# Reshaping an antibody against a molybdopterin synthase subunit

The sulfur carrier subunit of molybdopterin synthase presents a patch of short strands and adjoining loops, where aromatic side chains lie among charged ones. The antibody Fv described here covered that patch with loops from both its heavy chain (HC) and light chain (LC).

Target sequence: MTLFVKFFALSRQAAGTRYLEIRLPEDATAALLMEILGERFPKLRSLSPTLKLAVNWEYADPETILRDGDEVAVIPPVAGG

Starting antibody: VH: QVQLVQSGAEVKKPGSSVKVSCKASGGTFRSPVFSWVRQAPGQGLEWMGWIAAKLGLENYAQKFQGRVIITADESSNTAYMELNSLKSEDTAVYYCAKGLRLSGRSPDDPSPLDMAIWGQGTMVTVSS VL: DIVLTQTPLSLPVSLGDQASISCRSSQSHLDRYASRNLHWYLQKPGQSPKLLIYKVSNRFSGVPDRFSGSGSGTDFTLKISRVEAEDLGVYFCSQILPGDSITFGAGTKLELK

All structures and binding outcomes below were predicted by computer, and none was measured. Antibody residues carry HC or LC and are numbered sequentially along each chain; residues without a prefix belong to the target. Each candidate was built on the current lead, the best design so far, and compared with it.

## HC L55Y + LC D100Q

HC L55, in CDR-H2, rested against A54, W57, Y59 and I75. LC D100, in CDR-L3, touched W57 and formed a salt bridge with K6. Predicted affinity was lower with the pair changed. The tyrosine hydrogen-bonded to the W57 backbone but left A54, while the neutral glutamine gave up the salt bridge. Either loss may have mattered.

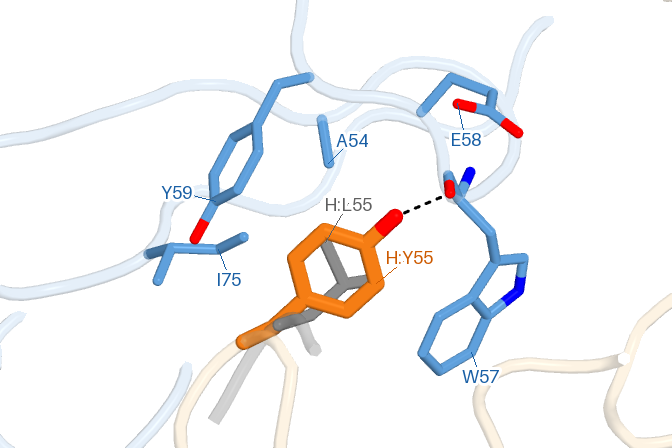
HC L55Y beside A54, W57, Y59 and I75, with the old side chain gray, the new one orange and target residues blue. Only one of the repeated predictions is pictured each time, with dashes for its possible hydrogen bonds; the text goes by what most predictions agree on, which may be fewer bonds.

## HC S111D

HC S111, in CDR-H3, only grazed W57. An aspartate here was expected to hurt. It placed a negative charge near E71, which probably repelled it, and HC L55 slipped off A54 and I75.

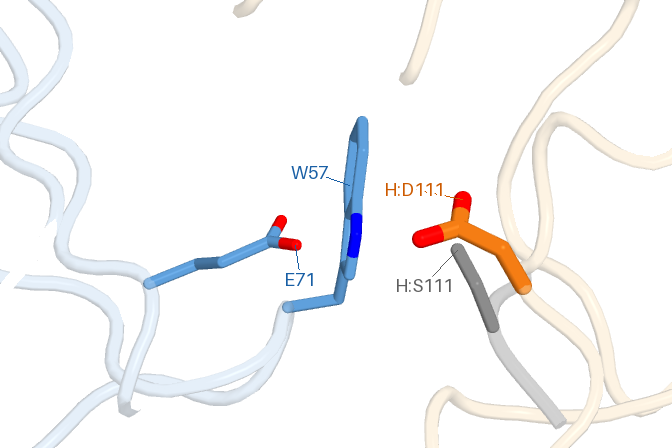
HC S111D with W57 and E71.

## HC P112W + LC D100H

HC P112, in CDR-H3, lay against W57, and LC D100 paired with K6. The calculation disfavored this candidate. The tryptophan added a hydrogen bond to E71, but the K6 salt bridge disappeared, as did the contact between HC L113 and W57. The new bond apparently could not compensate.

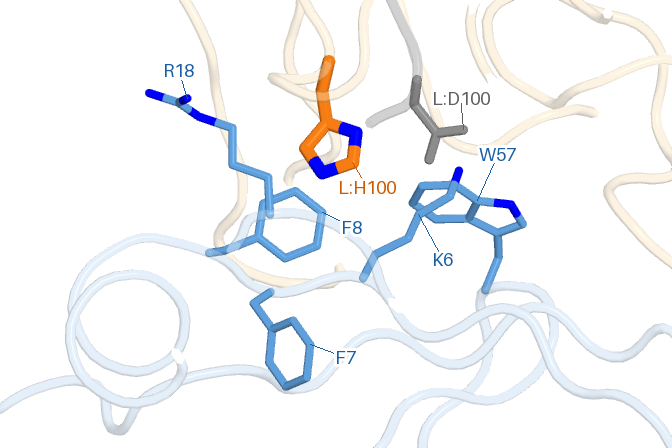
LC D100H near K6, F8 and W57.

## HC A52Y + LC R32Y

HC A52 sat against W57, while LC R32, in CDR-L1, brushed T2, F4 and E21. The result was expected to be a weaker binder. HC Y52 hydrogen-bonded to the W57 backbone and LC Y32 settled against F4, so the contacts offer no clear explanation.

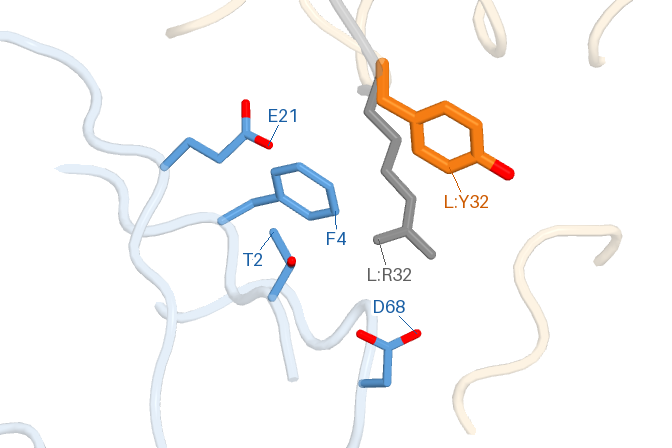
LC R32Y with T2, F4, E21 and D68.

## HC P112Y + LC D31R

HC P112 contacted W57, and LC D31 only skimmed Y19. Together the changes were expected to hurt. The tyrosine made hydrogen bonds to K6, W57 and E71, yet HC L113 again lost W57, and the arginine found no lasting partner. A large ring at HC 112 may have disturbed its neighbor.

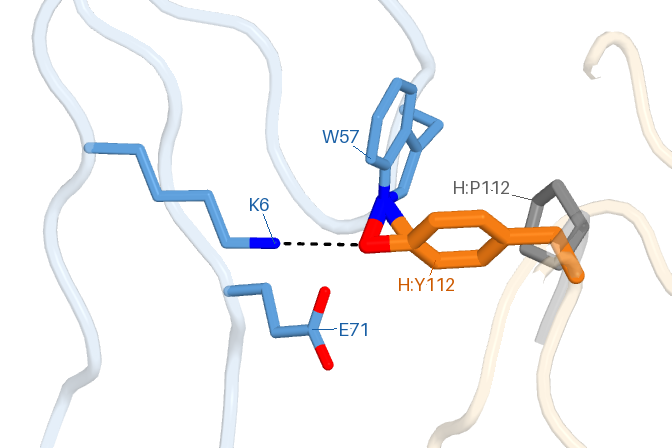
HC P112Y among K6, W57 and E71.

## HC L55M + HC P112F

Both original residues leaned on W57, with HC L55 also reaching A54, Y59 and I75. Predicted affinity fell. The methionine lost A54, and the phenylalanine met only W57, as proline had. Staying hydrophobic was evidently not enough; shape or loop rigidity may also have counted.

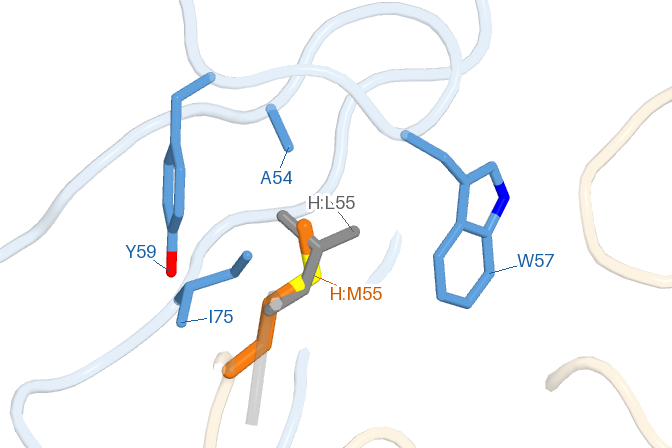
HC L55M with A54, W57, Y59 and I75.

## HC L57Y + LC R32Y

HC L57, in CDR-H2, covered F8 and I75, while LC R32 lightly touched T2, F4 and E21. This combination was disfavored by the calculation. HC Y57 extended to A73 and LC Y32 again met F4. The added contacts leave the decline unexplained.

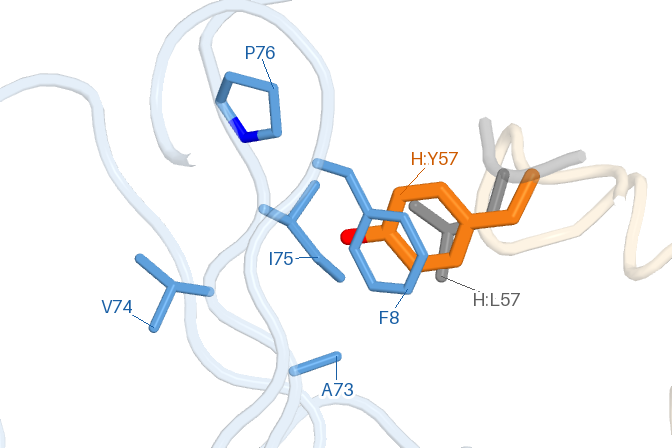
HC L57Y beside F8, A73 and I75.

## HC P107S + LC Y33F

HC P107, in CDR-H3, scarcely reached D68. LC Y33, in CDR-L1, lay against F4 and E71. The candidate was expected to be a stronger binder and became the current lead. The serine made no stable contact, while the phenylalanine added K6 and Y19. Removing the hydroxyl may have let the ring sit more comfortably, though freeing the loop from proline could also have contributed.

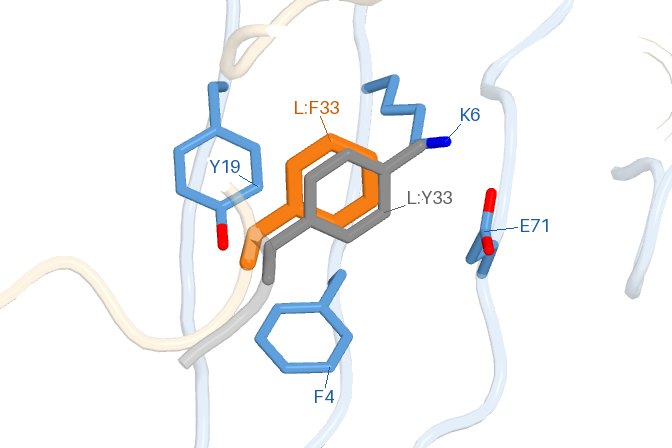
LC Y33F among F4, K6, Y19 and E71.

## HC L55I + LC G99M

In the new lead, HC L55 contacted A54, W57, E58 and Y59. LC G99, in CDR-L3, brushed F8, R12, R18 and Y19. Predicted affinity dropped. The isoleucine kept leucine's partners and added I75 and a backbone hydrogen bond to Y59, but the methionine merely grazed R18, and HC W50 lost F8. Neither change can be blamed alone.

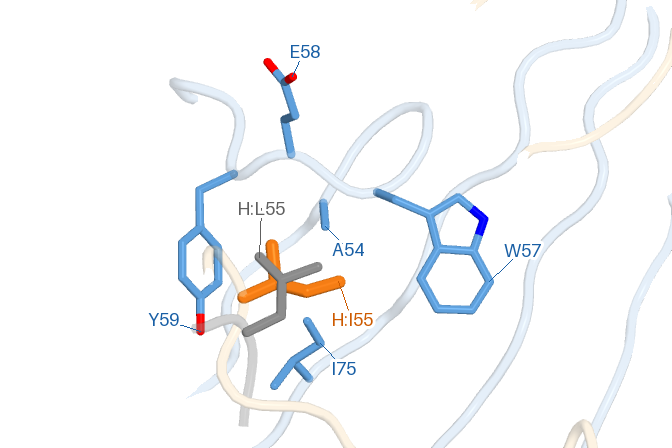
HC L55I with A54, W57, E58, Y59 and I75.

## HC L113F + LC P98Q

HC L113, in CDR-H3, touched W57, and LC P98, in CDR-L3, touched Y19. The calculation disfavored replacing them. Both new residues kept the same partners, so any cost from extra bulk or a looser loop was not visible in the contacts.

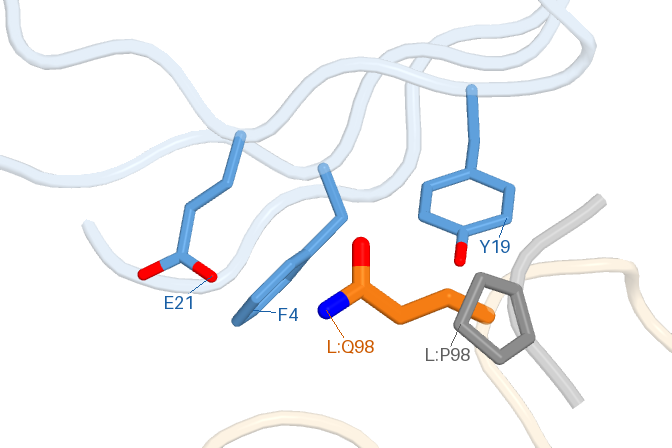
LC P98Q with F4, Y19 and E21.

## HC L57A + HC N59T

HC L57 spanned F8 and I75, and nearby HC N59 skimmed R12 and R18. These changes were expected to weaken binding. The alanine kept F8 but lost I75, the threonine made only glancing contacts, and HC L55 left A54. Thinner coverage of this hydrophobic area is a plausible cause.

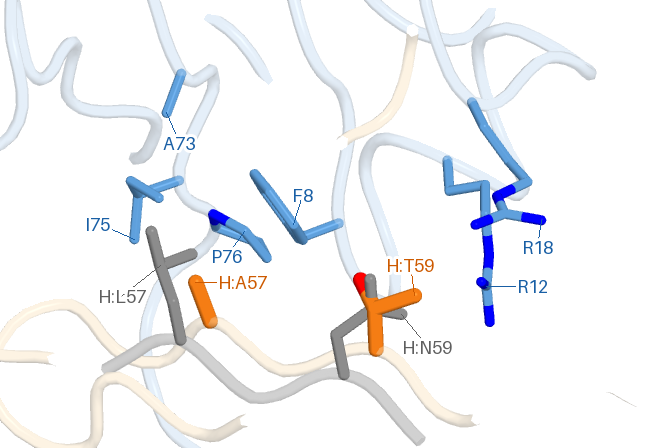
HC L57A + HC N59T near F8, R12, R18 and I75.

## HC P112R

The proline at HC 112 still rested on W57. Arginine alone gave a lower predicted affinity. It kept W57 and formed a salt bridge with E58, while HC W50 lost F8. Together with the aromatic replacements, this suggests that a compact, rigid residue suited the position.

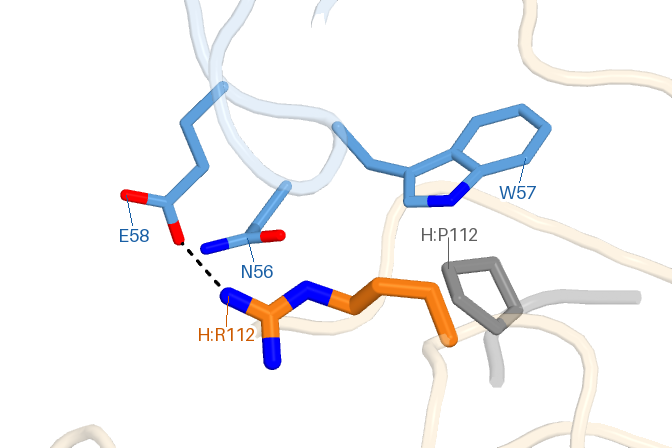
HC P112R beside N56, W57 and E58.

## HC R105D

HC R105, in CDR-H3, lay against R67 despite their shared positive charge. Reversing the charge was expected to hurt. The aspartate made no persistent target contact, perhaps because it was too short to reach. An opposite charge offers little unless it lands near its partner.

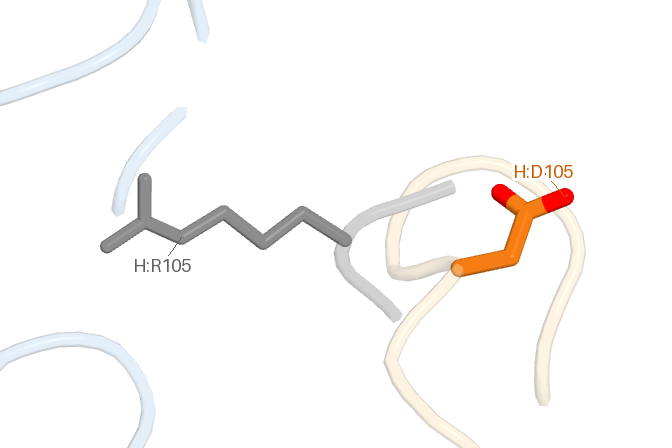
HC R105D, with the old binder overlaid on the new pose and no target residue near enough to draw.

## HC L55K

HC L55 was nestled against A54, W57, E58 and Y59. With lysine there, predicted affinity was much lower. The lysine hydrogen-bonded to the W57 backbone but retained side-chain packing only with Y59. A charged, flexible residue was probably a poor substitute in this largely hydrophobic niche.

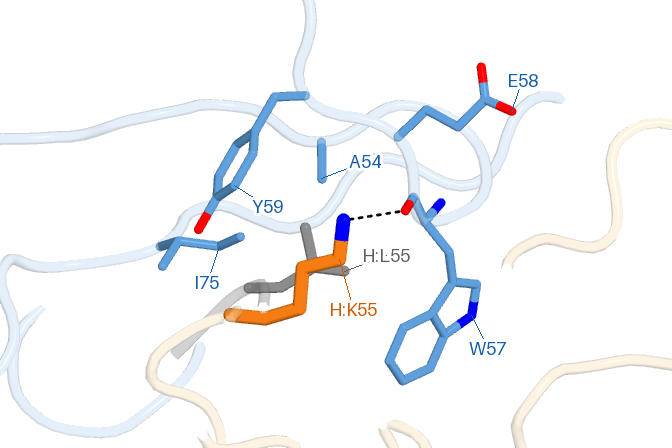
HC L55K with A54, W57, E58, Y59 and I75.

## LC G99Y

LC G99 had only fleeting contact with F8, R12, R18 and Y19. The calculation favored tyrosine, and this candidate became the current lead.

The pose shifted, and the new residue packed against K6, F8, W57, E71, V72 and A73. Its backbone hydrogen-bonded to K6, and it also bonded to the backbones of W57 and E71. A ring tipped with a hydroxyl seems well matched to a site offering both nonpolar surface and backbone partners. That apparently outweighed LC F33 losing K6 and E71.

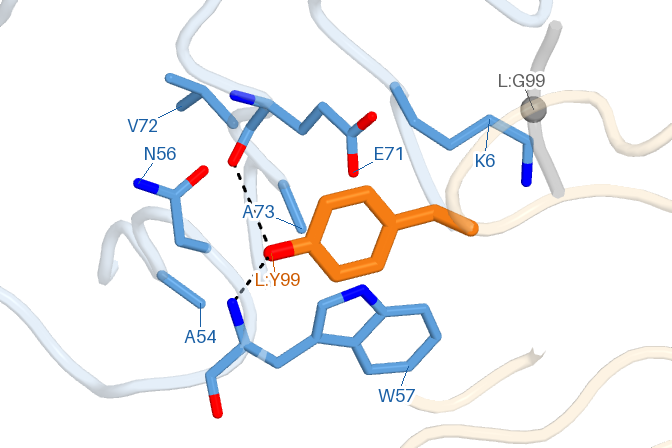
LC G99Y among K6, W57, E71, V72 and A73, with the old binder overlaid on the new pose.

## HC L55I + LC Y99Q

HC L55 contacted A54, W57 and Y59, while LC Y99 filled the site between K6, F8, W57 and E71. This candidate was expected to be a far weaker binder. The pose moved and the glutamine had no stable contact, whereas the isoleucine kept leucine's partners. Losing the tyrosine was the likelier cause, although the changes came together.

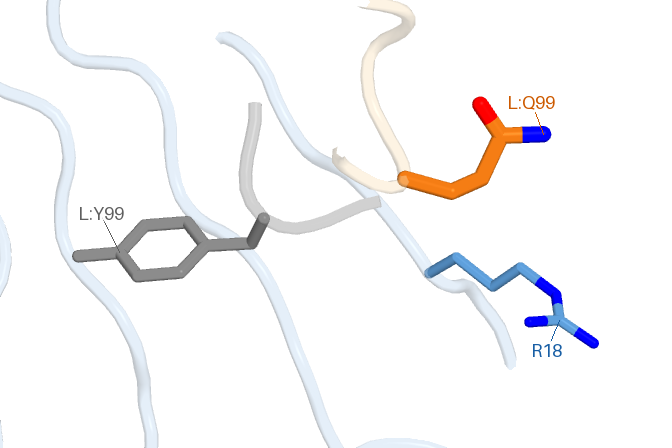
LC Y99Q near R18, with the old binder overlaid on the new pose.

## HC F34D + HC L113A

HC F34, in CDR-H1, had no regular contact with the target, and HC L113 touched W57. Predicted affinity rose, and both changes were carried into the current lead. The aspartate stayed out of contact and the alanine still met W57, while HC P32, HC L55 and HC R101 gained packing against E58. Smaller side chains may have let the loops settle closer, but their separate roles are unknown.

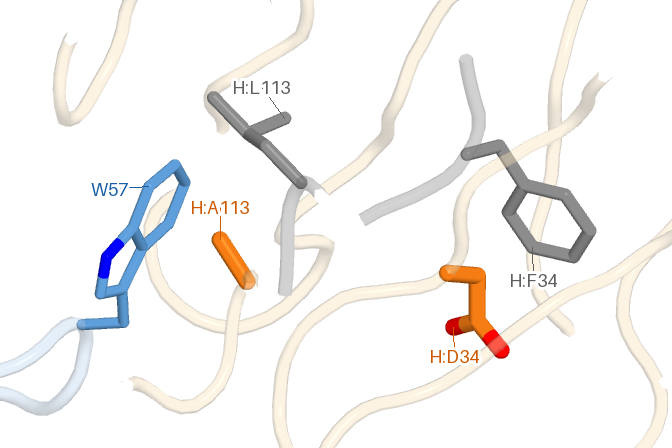
HC F34D + HC L113A with W57.

## HC S111R + LC D100W

HC S111 now hydrogen-bonded to E71. LC D100 formed a salt bridge with K6 and a hydrogen bond with Y19. The calculation strongly disfavored this pair of changes. The arginine paired with E71, but the pose shifted, the K6 salt bridge vanished, and HC P32 and HC R101 lost their packing on E58. The tryptophan occupied much of the surface used by LC Y99, suggesting competition for that space.

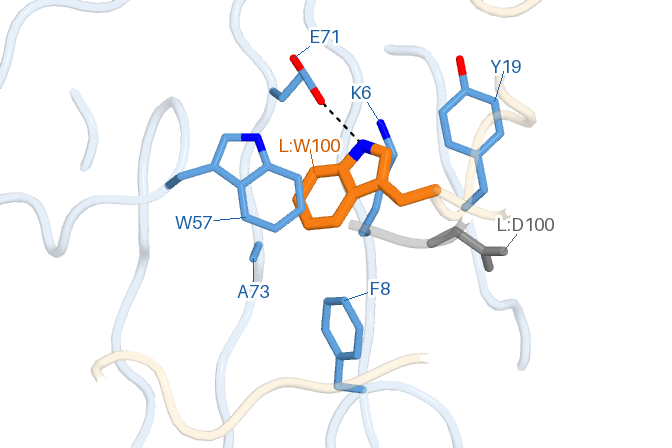
LC D100W among K6, F8, Y19, W57, E71 and A73.

## What the predictions favor on this target

The best design combined HC F34D + HC P107S + HC L113A with LC Y33F + LC G99Y. It was predicted to bind far more strongly than the starting antibody, with a confidently modelled interface.

Final antibody: VH: QVQLVQSGAEVKKPGSSVKVSCKASGGTFRSPVDSWVRQAPGQGLEWMGWIAAKLGLENYAQKFQGRVIITADESSNTAYMELNSLKSEDTAVYYCAKGLRLSGRSSDDPSPADMAIWGQGTMVTVSS VL: DIVLTQTPLSLPVSLGDQASISCRSSQSHLDRFASRNLHWYLQKPGQSPKLLIYKVSNRFSGVPDRFSGSGSGTDFTLKISRVEAEDLGVYFCSQILPYDSITFGAGTKLELK

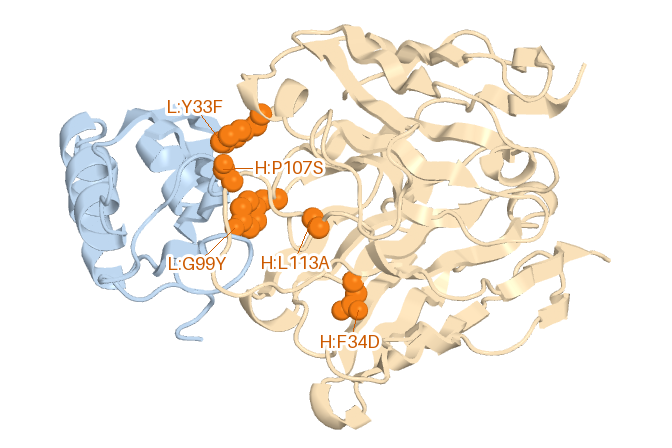
The final complex, with the target pale blue, the binder pale orange and side chains that differ from the start as orange spheres.

The predictions favor surrounding W57 with nonpolar side chains: HC P32, V33, W50, A52, L55, P112 and A113. Leucine was preferred at HC 55, between A54, Y59 and I75, and at HC 57, over F8 and I75. The clearest single gain was tyrosine at LC 99, combining ring packing with hydrogen bonds to the target's backbone. Phenylalanine at LC 33, against F4, was favored as part of a pair.

Around this core, the modelled interface matched charges: LC D100 with K6, HC R101 with E58, LC R32 with E21 and LC R36 with D68. Every candidate that replaced LC D100 was disfavored, though each carried a second change. A small, neutral serine at HC 111 suited E71.

The calculation argues against lysine at HC 55, an acid facing E71, bulky residues at HC 112 and shortening HC R105 to aspartate. New hydrogen bonds or salt bridges often came with lower predicted affinity, so they are best sought where the existing packing can stay intact.